# Designing a minibinder against GldH

The target is the gliding motility lipoprotein GldH from Flavobacteriales.

Target sequence: MVQKNIENSLFLILLACALTLTSCDRSRVFESYREVGSAGWHMDSVMTFHWEPSGEHFRYDGFMALRVNAEYSYQNLYVFVDQKYPNGEGRRDTVNYRLAAPSGALLGKGAGAVKEFRLPIFIGGELPGDGEYSISLTHGMRDTQLVGIEDVGFRLALTSGDS

Starting binder: MLKEVDFGRIKLYLLEEEGEKFVIISFKDEDENNYTIIVIPLEELKKHPDEQIKELKKYAKSEEMKKKFKLLVKELKKIVSQ

A model of the two together, with the target as the first chain:
């Protein structure tokens, strides 16, 4: 009885810890990064990510994830965002993200020289059907090699308020 | 949290996600599949409102969009004052 109650309590504590860890991660559905080489992000280099939603009744938030270092010389980043749906239709957006203050200071998160950004692409989207989706990210700056971008990624999460 | 204000070919979104707040402005091109989207951290907009708003004017190309742009500016100034 006493041994069983202690073991049940420990199990419940471990289960609660596991649930809190799962709860902390439950909004994230997908996250992946592509390393950019030391030469920079080439204008013809397309960063493509494939994903499949689960549950048609959920709404999703999509983010471009960036790691940017102090060599980045612009205040903004133009990105061509190409989304492709399972039915073969798609959408192309040109997005201008503000990455730095007028002073040149990067706005992202992090204590060091490398700043992390989570930049919205779509918010609260109900997706048009089951199957594989893809998103392709290409920089729209005039540089052939865009220096200062260390990683380009895509993060998909459940929209806040979905449980 | 997402709030949308619709001016037709110009749409304004105020997004709060994971403690970060963004102002998002969508300009719909005459081609149905082409959008220009501007994403500004709300704090950066508040620090430099006149400069940031002035830079948006170049995306309102048609006379109809210029009229809608005036409505956008009024709404942005309201957001900045909050």
């Amino acid at each position: 009885m006493v041994q069983k109650n202690i073991e049940n309590s420990l199990f419940l504590i471990l289960l609660a810890c596991a649930l809190t860890l799962t709860s902390c991660d439950r909004s994230r559905v997908f996250e992946s990064y592509r390393e950019v080489g030391s030469a920079g992000w080439h204008m013809d280099s397309v960063m493509t990510f494939h994903w499949e939603p689960s549950g048609e009744h959920f709404r999703y938030d999509g983010f471009m994830a960036l790691r940017v270092n102090a060599e980045y010389s612009y205040q903004n980043l133009y990105v061509f965002v190409d989304q492709k749906y399972p039915n073969g239709e798609g959408r192309r957006d040109t997005v201008n993200y503000r990455l730095a203050a007028p002073s040149g200071a990067l706005l992202g998160k992090g204590a060091g020289a490398v700043k992390e950004f989570r930049l919205p692409i779509f918010i609260g989207g109900e997706l048009p059907g089951d199957g594989e989706y893809s998103i392709s990210l290409t920089h729209g700056m005039r540089d052939t090699q865009l220096v200062g971008i260390e990683d380009v990624g895509f993060r998909l999460a459940l929209t806040s308020g979905d449980s | 949290m997402l709030k949308e204000v619709d001016f037709g070919r110009i749409k304004l979104y105020l997004l709060e996600e994971e403690g970060e707040k963004f102002v998002i402005i969508s300009f719909k091109d005459e081609d149905e599949n082409n959008y220009t989207i501007i994403v500004i951290p709300l704090e950066e907009l508040k620090k430099h409102p006149d400069e940031q708003i002035k830079e948006l004017k170049k995306y309102a190309k048609s006379e109809e969009m210029k009229k809608k742009f005036k409505l956008l500016v009024k709404e942005l100034k309201k957001i900045v004052s909050q």

Every structure and outcome here is a computed prediction, untested by experiment.

1. Would you keep a design with E18K and T36N or drop it? Either way: predicted binding hardly shifts, and the starting binder remains the reference. In a binder loop, E18 forms salt bridges with target R118 and R155. K18 faces those like charges but pairs with target D25, which may compensate. On binder strand 4, residue 36 only grazes target T94 in either form.

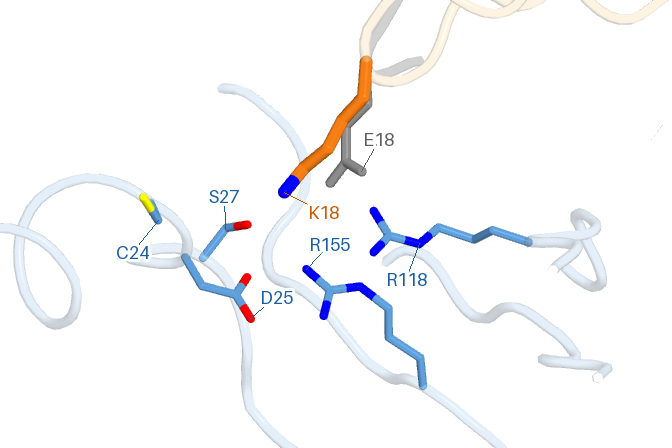
E18K near target D25, R118 and R155, with the old side chain gray, the new one orange and target residues blue. Here and below, any dashes link polar atoms that lie close in one sampled model; the text counts only contacts that most of the models share.

2. What does N34S do to complex formation? The complex is predicted to be favoured, and this design becomes the reference. Both loop residues only brush target R92, so local contacts don't explain the gain. The benefit may be indirect, since binder M1 now packs against target I123, and binder I40 against target R98.

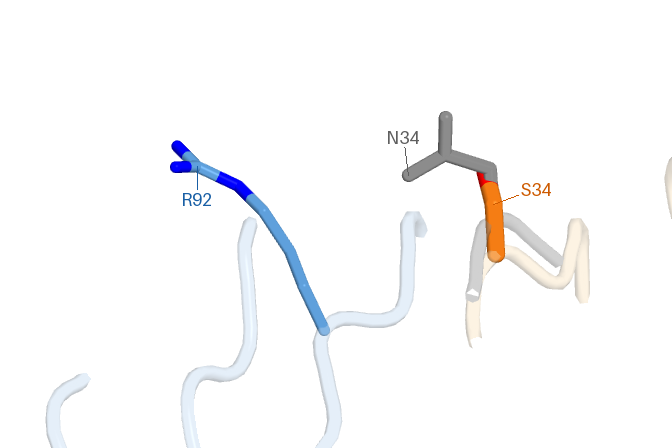
N34S beside target R92.

3. Do S34W and V39H make a better binder? No, a far worse one is predicted. Binder V39, on strand 4, makes backbone hydrogen bonds with target N96 and R98 and packs against Y97 and P120. H39 keeps target P120 but bonds to the backbone of R118 instead, and the binder shifts. Although binder W34 gains packing on target Y78 and T94, that probably cannot offset the disrupted strand pairing.

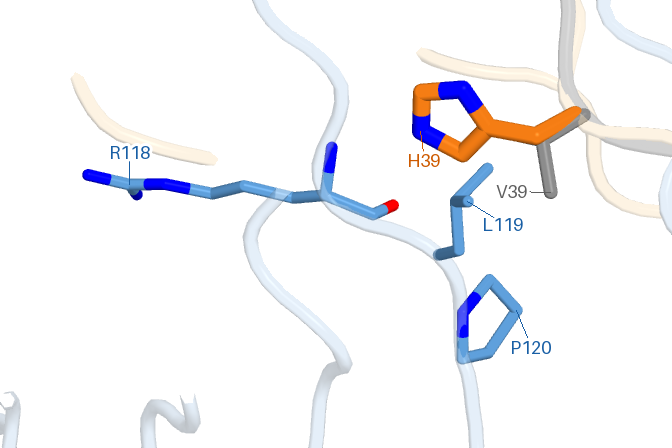
V39H by target R118, L119 and P120, with the old binder overlaid on the new pose.

4. How does a design with V39D and K58V compare with the reference? Its predicted affinity falls short. Binder D39 loses the valine's backbone bonds and only skims the target around L119 and P120 as the pose shifts. A charge plausibly suits this nonpolar spot poorly, though K58V, on helix 2, also removes a faint contact with target Y78.

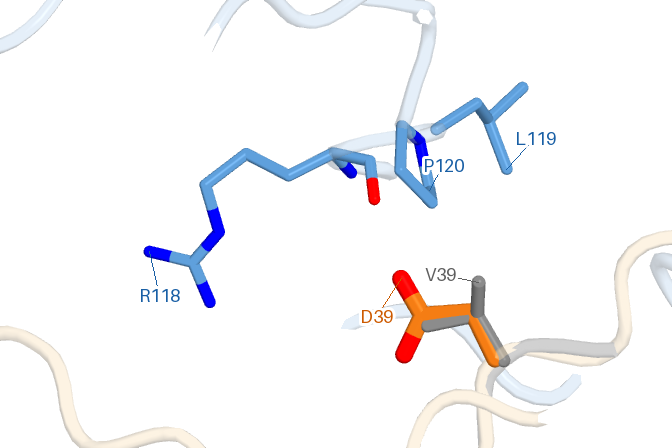
V39D by target R118, L119 and P120, with the old binder overlaid on the new pose.

5. Say we engineer I38V into the binder: gain, loss or no real change? No real change is predicted, so the reference keeps I38. Both strand 4 side chains only graze target N96, which may be why losing a methyl group matters little. New hydrogen bonds elsewhere, including those from binder Y59 to target Y78 and N96, bring no clear advantage.

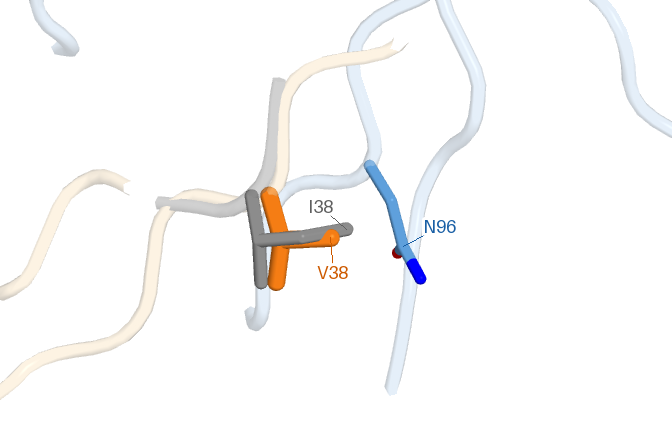
I38V beside target N96.

6. Do S34N and Y35W raise binding? They don't; they are predicted to lower it. Binder Y35, on strand 4, rests against target R91 and pairs with the backbone of T94. In a different pose, W35 pairs with target N96, while binder N34 packs against target T94. The larger ring may upset the strands' alignment, but the helpful N34S mutation is also undone.

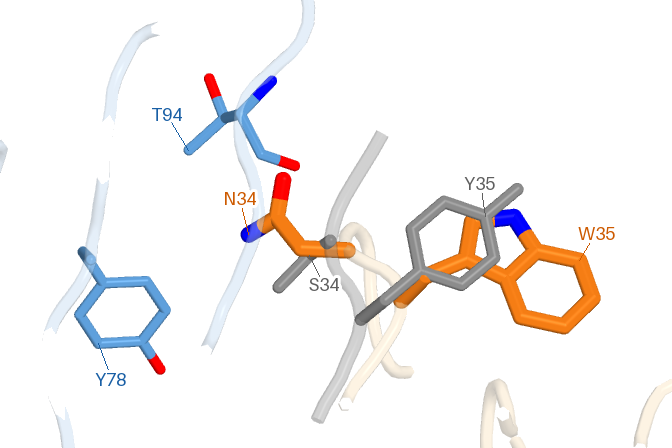
Y35W and S34N near target Y78 and T94, with the old binder overlaid on the new pose.

7. Would you keep or drop a design with E20R and I38K? Drop it; predicted binding suffers badly. In the reference, E20 on strand 3 lightly touches target K109, as binder I38 does target N96. The new binder cannot be placed reliably, so its contacts offer no explanation. Added positive charge may be unwelcome on this arginine-rich target surface.

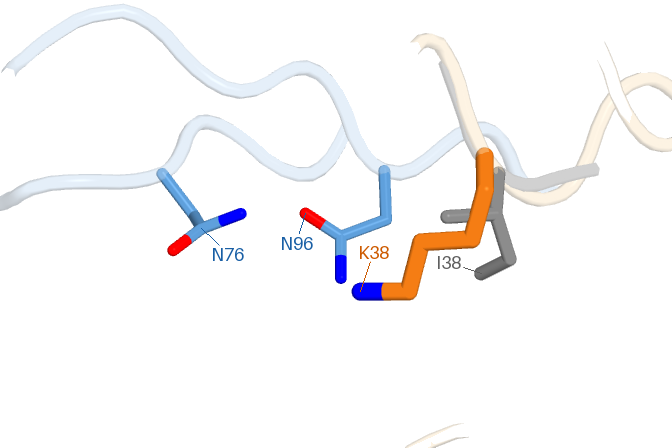
I38K near target N76 and N96, with the variant overlaid on the earlier pose.

8. What do F22W and I38M do to complex formation? It is predicted to be disfavoured. On strand 3, binder F22 lies against target P120, and W22 also reaches L119; binder M38 still only brushes target N96. However, the backbone bond to target T94 passes from binder Y35 to S34, and binder N33 loses its bond to target R92. This rearrangement may outweigh the extra packing.

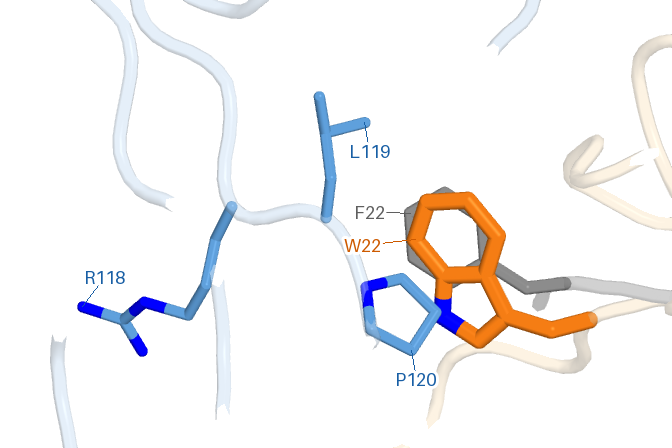
F22W by target R118, L119 and P120.

9. Do S34N and Y35F improve the binder? No, it is predicted to be much worse. The pose shifts, binder N34 has no stable target contact, and F35 loses the tyrosine's packing on target R91 and backbone bond to T94. The missing hydroxyl may matter, but its effect cannot be separated from the loss of S34.

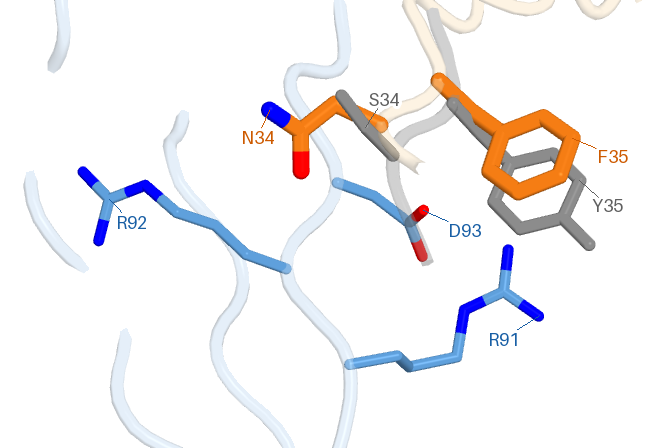
Y35F and S34N near target R91, R92 and D93.

10. How does the E4K design compare with the reference in affinity? It is predicted to fall short. Neither residue, on binder strand 1, holds a contact with the target, so the cause is unclear. Elsewhere, binder N33 and I40 let go of target R92 and R98, respectively, perhaps a distant effect of reversing the charge.

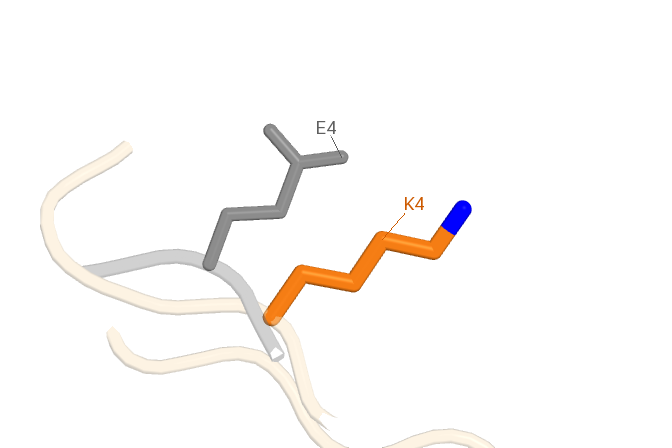
E4K, with no target residue close enough to draw.

11. Say we introduce P41K: gain, loss or no real change? No real change in predicted binding, and the reference stays. Binder P41, on strand 4, packs against target R98, whereas K41 finds no lasting partner. The shifted binder loses packing on target P120 and F63 but gains a salt bridge from its E17 to target R155, among other contacts that may compensate.

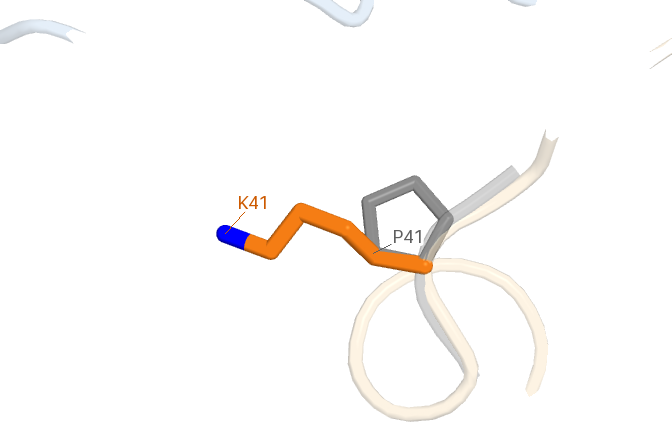
P41K, with the old binder overlaid on the new pose and no target residue close enough to draw.

12. Do I24V and P41N raise binding? They don't; predicted binding drops sharply. On binder strand 3, the shorter V24 scarcely reaches target P120, where I24 packs, and binder N41 loses the proline's contact with target R98. Since P41K gives up that contact harmlessly, the cause may be the valine, the asparagine itself or their combination.

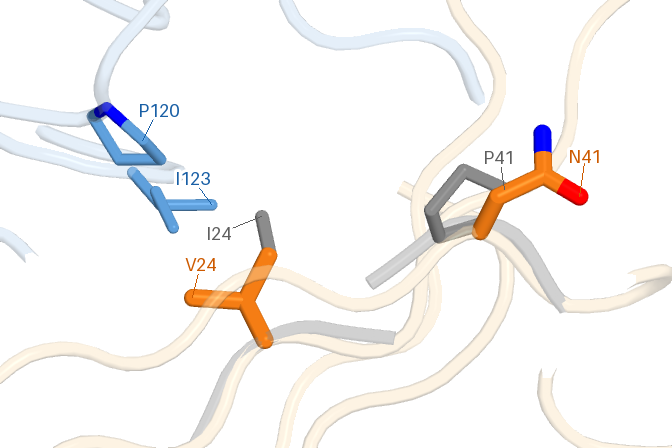
I24V and P41N with target P120 and I123, the old binder overlaid on the new pose.

13. Would you keep or drop a design with F22L and I38L? Drop it; modelled binding suffers greatly. Binder L22 still meets target P120, and binder L38 only skims target N96 and R98, so these contacts explain little. Further along, binder N33 and Y35 lose target R92 and R91, and binder T36 pairs with target T94, suggesting disturbed strand alignment.

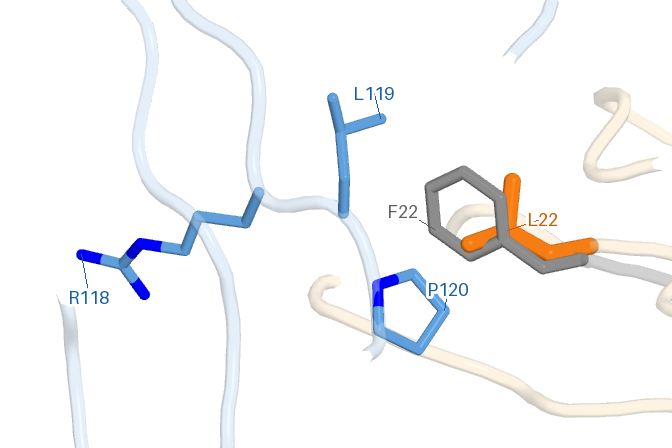
F22L by target R118, L119 and P120.

14. What do E17V and E44N do to complex formation? It is predicted to be strongly disfavoured. On strand 2, binder V17 keeps target F63 and trades a salt bridge with R118 for packing on I123. On helix 1, binder E44 lies against target A101 and L107, but the shorter N44 reaches only L107. This design alone cannot apportion the loss.

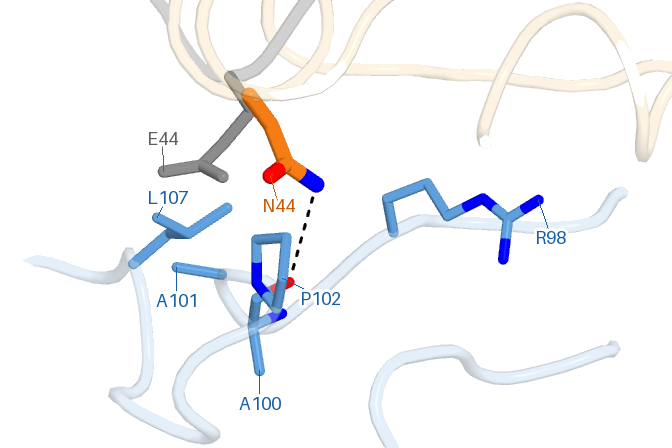
E44N among target R98, A101, P102 and L107.

15. Do E17V and Q52N make a better binder? Yes, the prediction improves, and both join N34S in the reference. Binder V17 sits against target F63 and I123, a nonpolar pair that plausibly suits valine. The glutamate's salt bridge to target R118 goes, but binder E18 gains one to target R155. On helix 2, binder N52 preserves the hydrogen bond to target R98. Neither mutation is tested alone, though the contrast with design 14 casts suspicion on E44N.

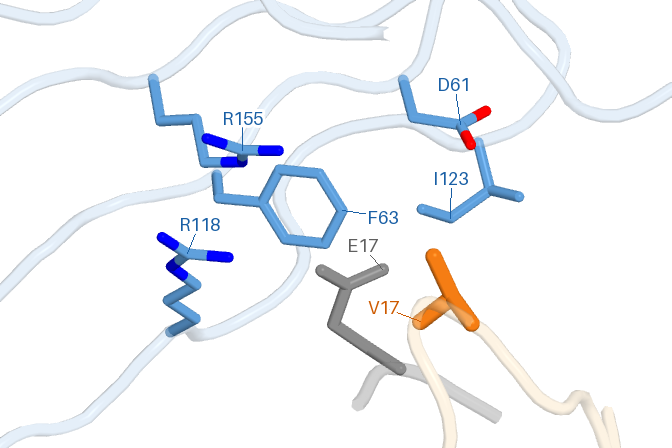
E17V among target D61, F63, R118, I123 and R155.

16. How does a design with V17E and H48N compare with the reference? Its computed affinity falls short. In a shifted pose, binder E17 regains the salt bridge to target R118 but gives up F63 and I123, while binder E18 loses target F63 and R155. Binder loop residue N48 also lacks the histidine's packing on target P102. Either mutation could account for the decline.

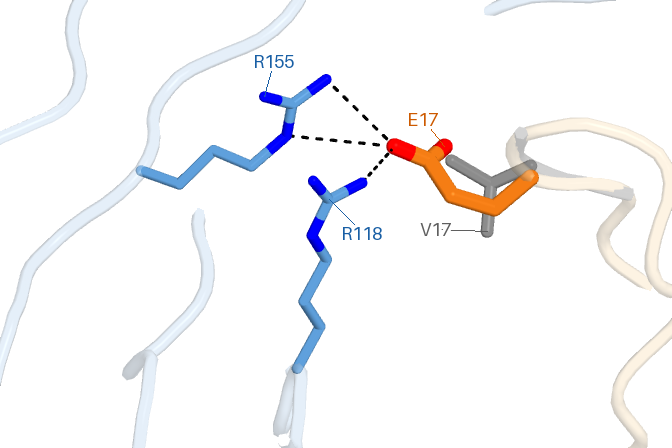
V17E near target R118 and R155, with the old binder overlaid on the new pose.

17. Say we engineer in L15Y and Y59F: gain, loss or no real change? A predicted loss. On strand 2, binder Y15 meets target I123 as leucine does, but binder V17 loses that contact. On helix 2, binder F59 lacks tyrosine's hydroxyl and its hydrogen bonds to target Y78 and N96. Crowding and the missing bonds may both contribute.

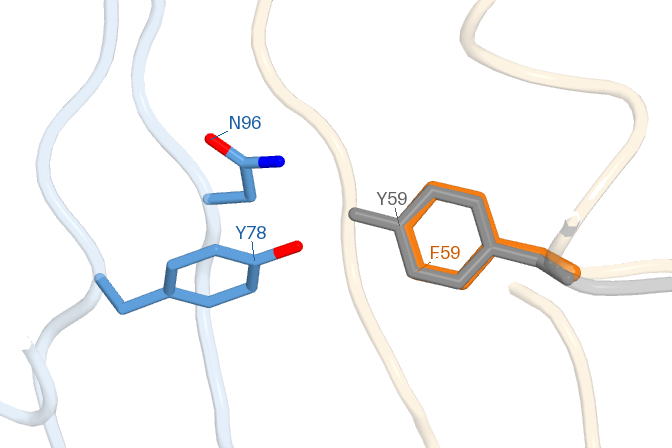
Y59F beside target Y78 and N96.

The best overall is design 15, which carries E17V, N34S and Q52N and is predicted to bind far better than the starting binder.

Final sequence: MLKEVDFGRIKLYLLEVEGEKFVIISFKDEDENSYTIIVIPLEELKKHPDENIKELKKYAKSEEMKKKFKLLVKELKKIVSQ

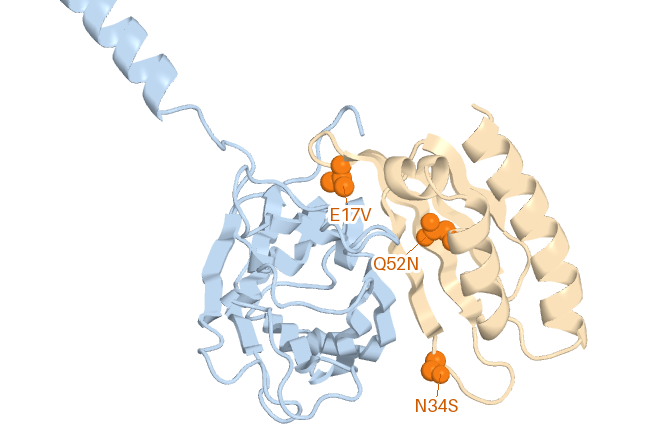
The final complex, with the target pale blue, the binder pale orange and the mutated side chains as orange spheres.

The predictions favour a binder strand that pairs with the backbone of target T94, N96 and R98 through the nonpolar, branched residues I37 and V39. Beside it, they favour nonpolar packing, with binder F22 on target P120, binder L15 on target I123, and binder V17 on target F63 and I123. Binder E44 and H48 cover the target loop around A101, P102 and L107.

Polar contacts complete the modelled interface. Acidic binder E18 meets target R118 and R155, binder N52 and E55 engage target R98, and binder Y59 hydrogen-bonds to target Y78 and N96. Serine is preferred to asparagine at binder position 34.

The changes to avoid, judging mostly from paired mutations, are histidine or aspartate at binder position 39, replacements for F22 or Y35, and a shorter side chain at 44. Added positive charge brings no predicted gain in any design: it is tolerated at binder positions 18 and 41, but accompanies losses at 4 and at 20 with 38.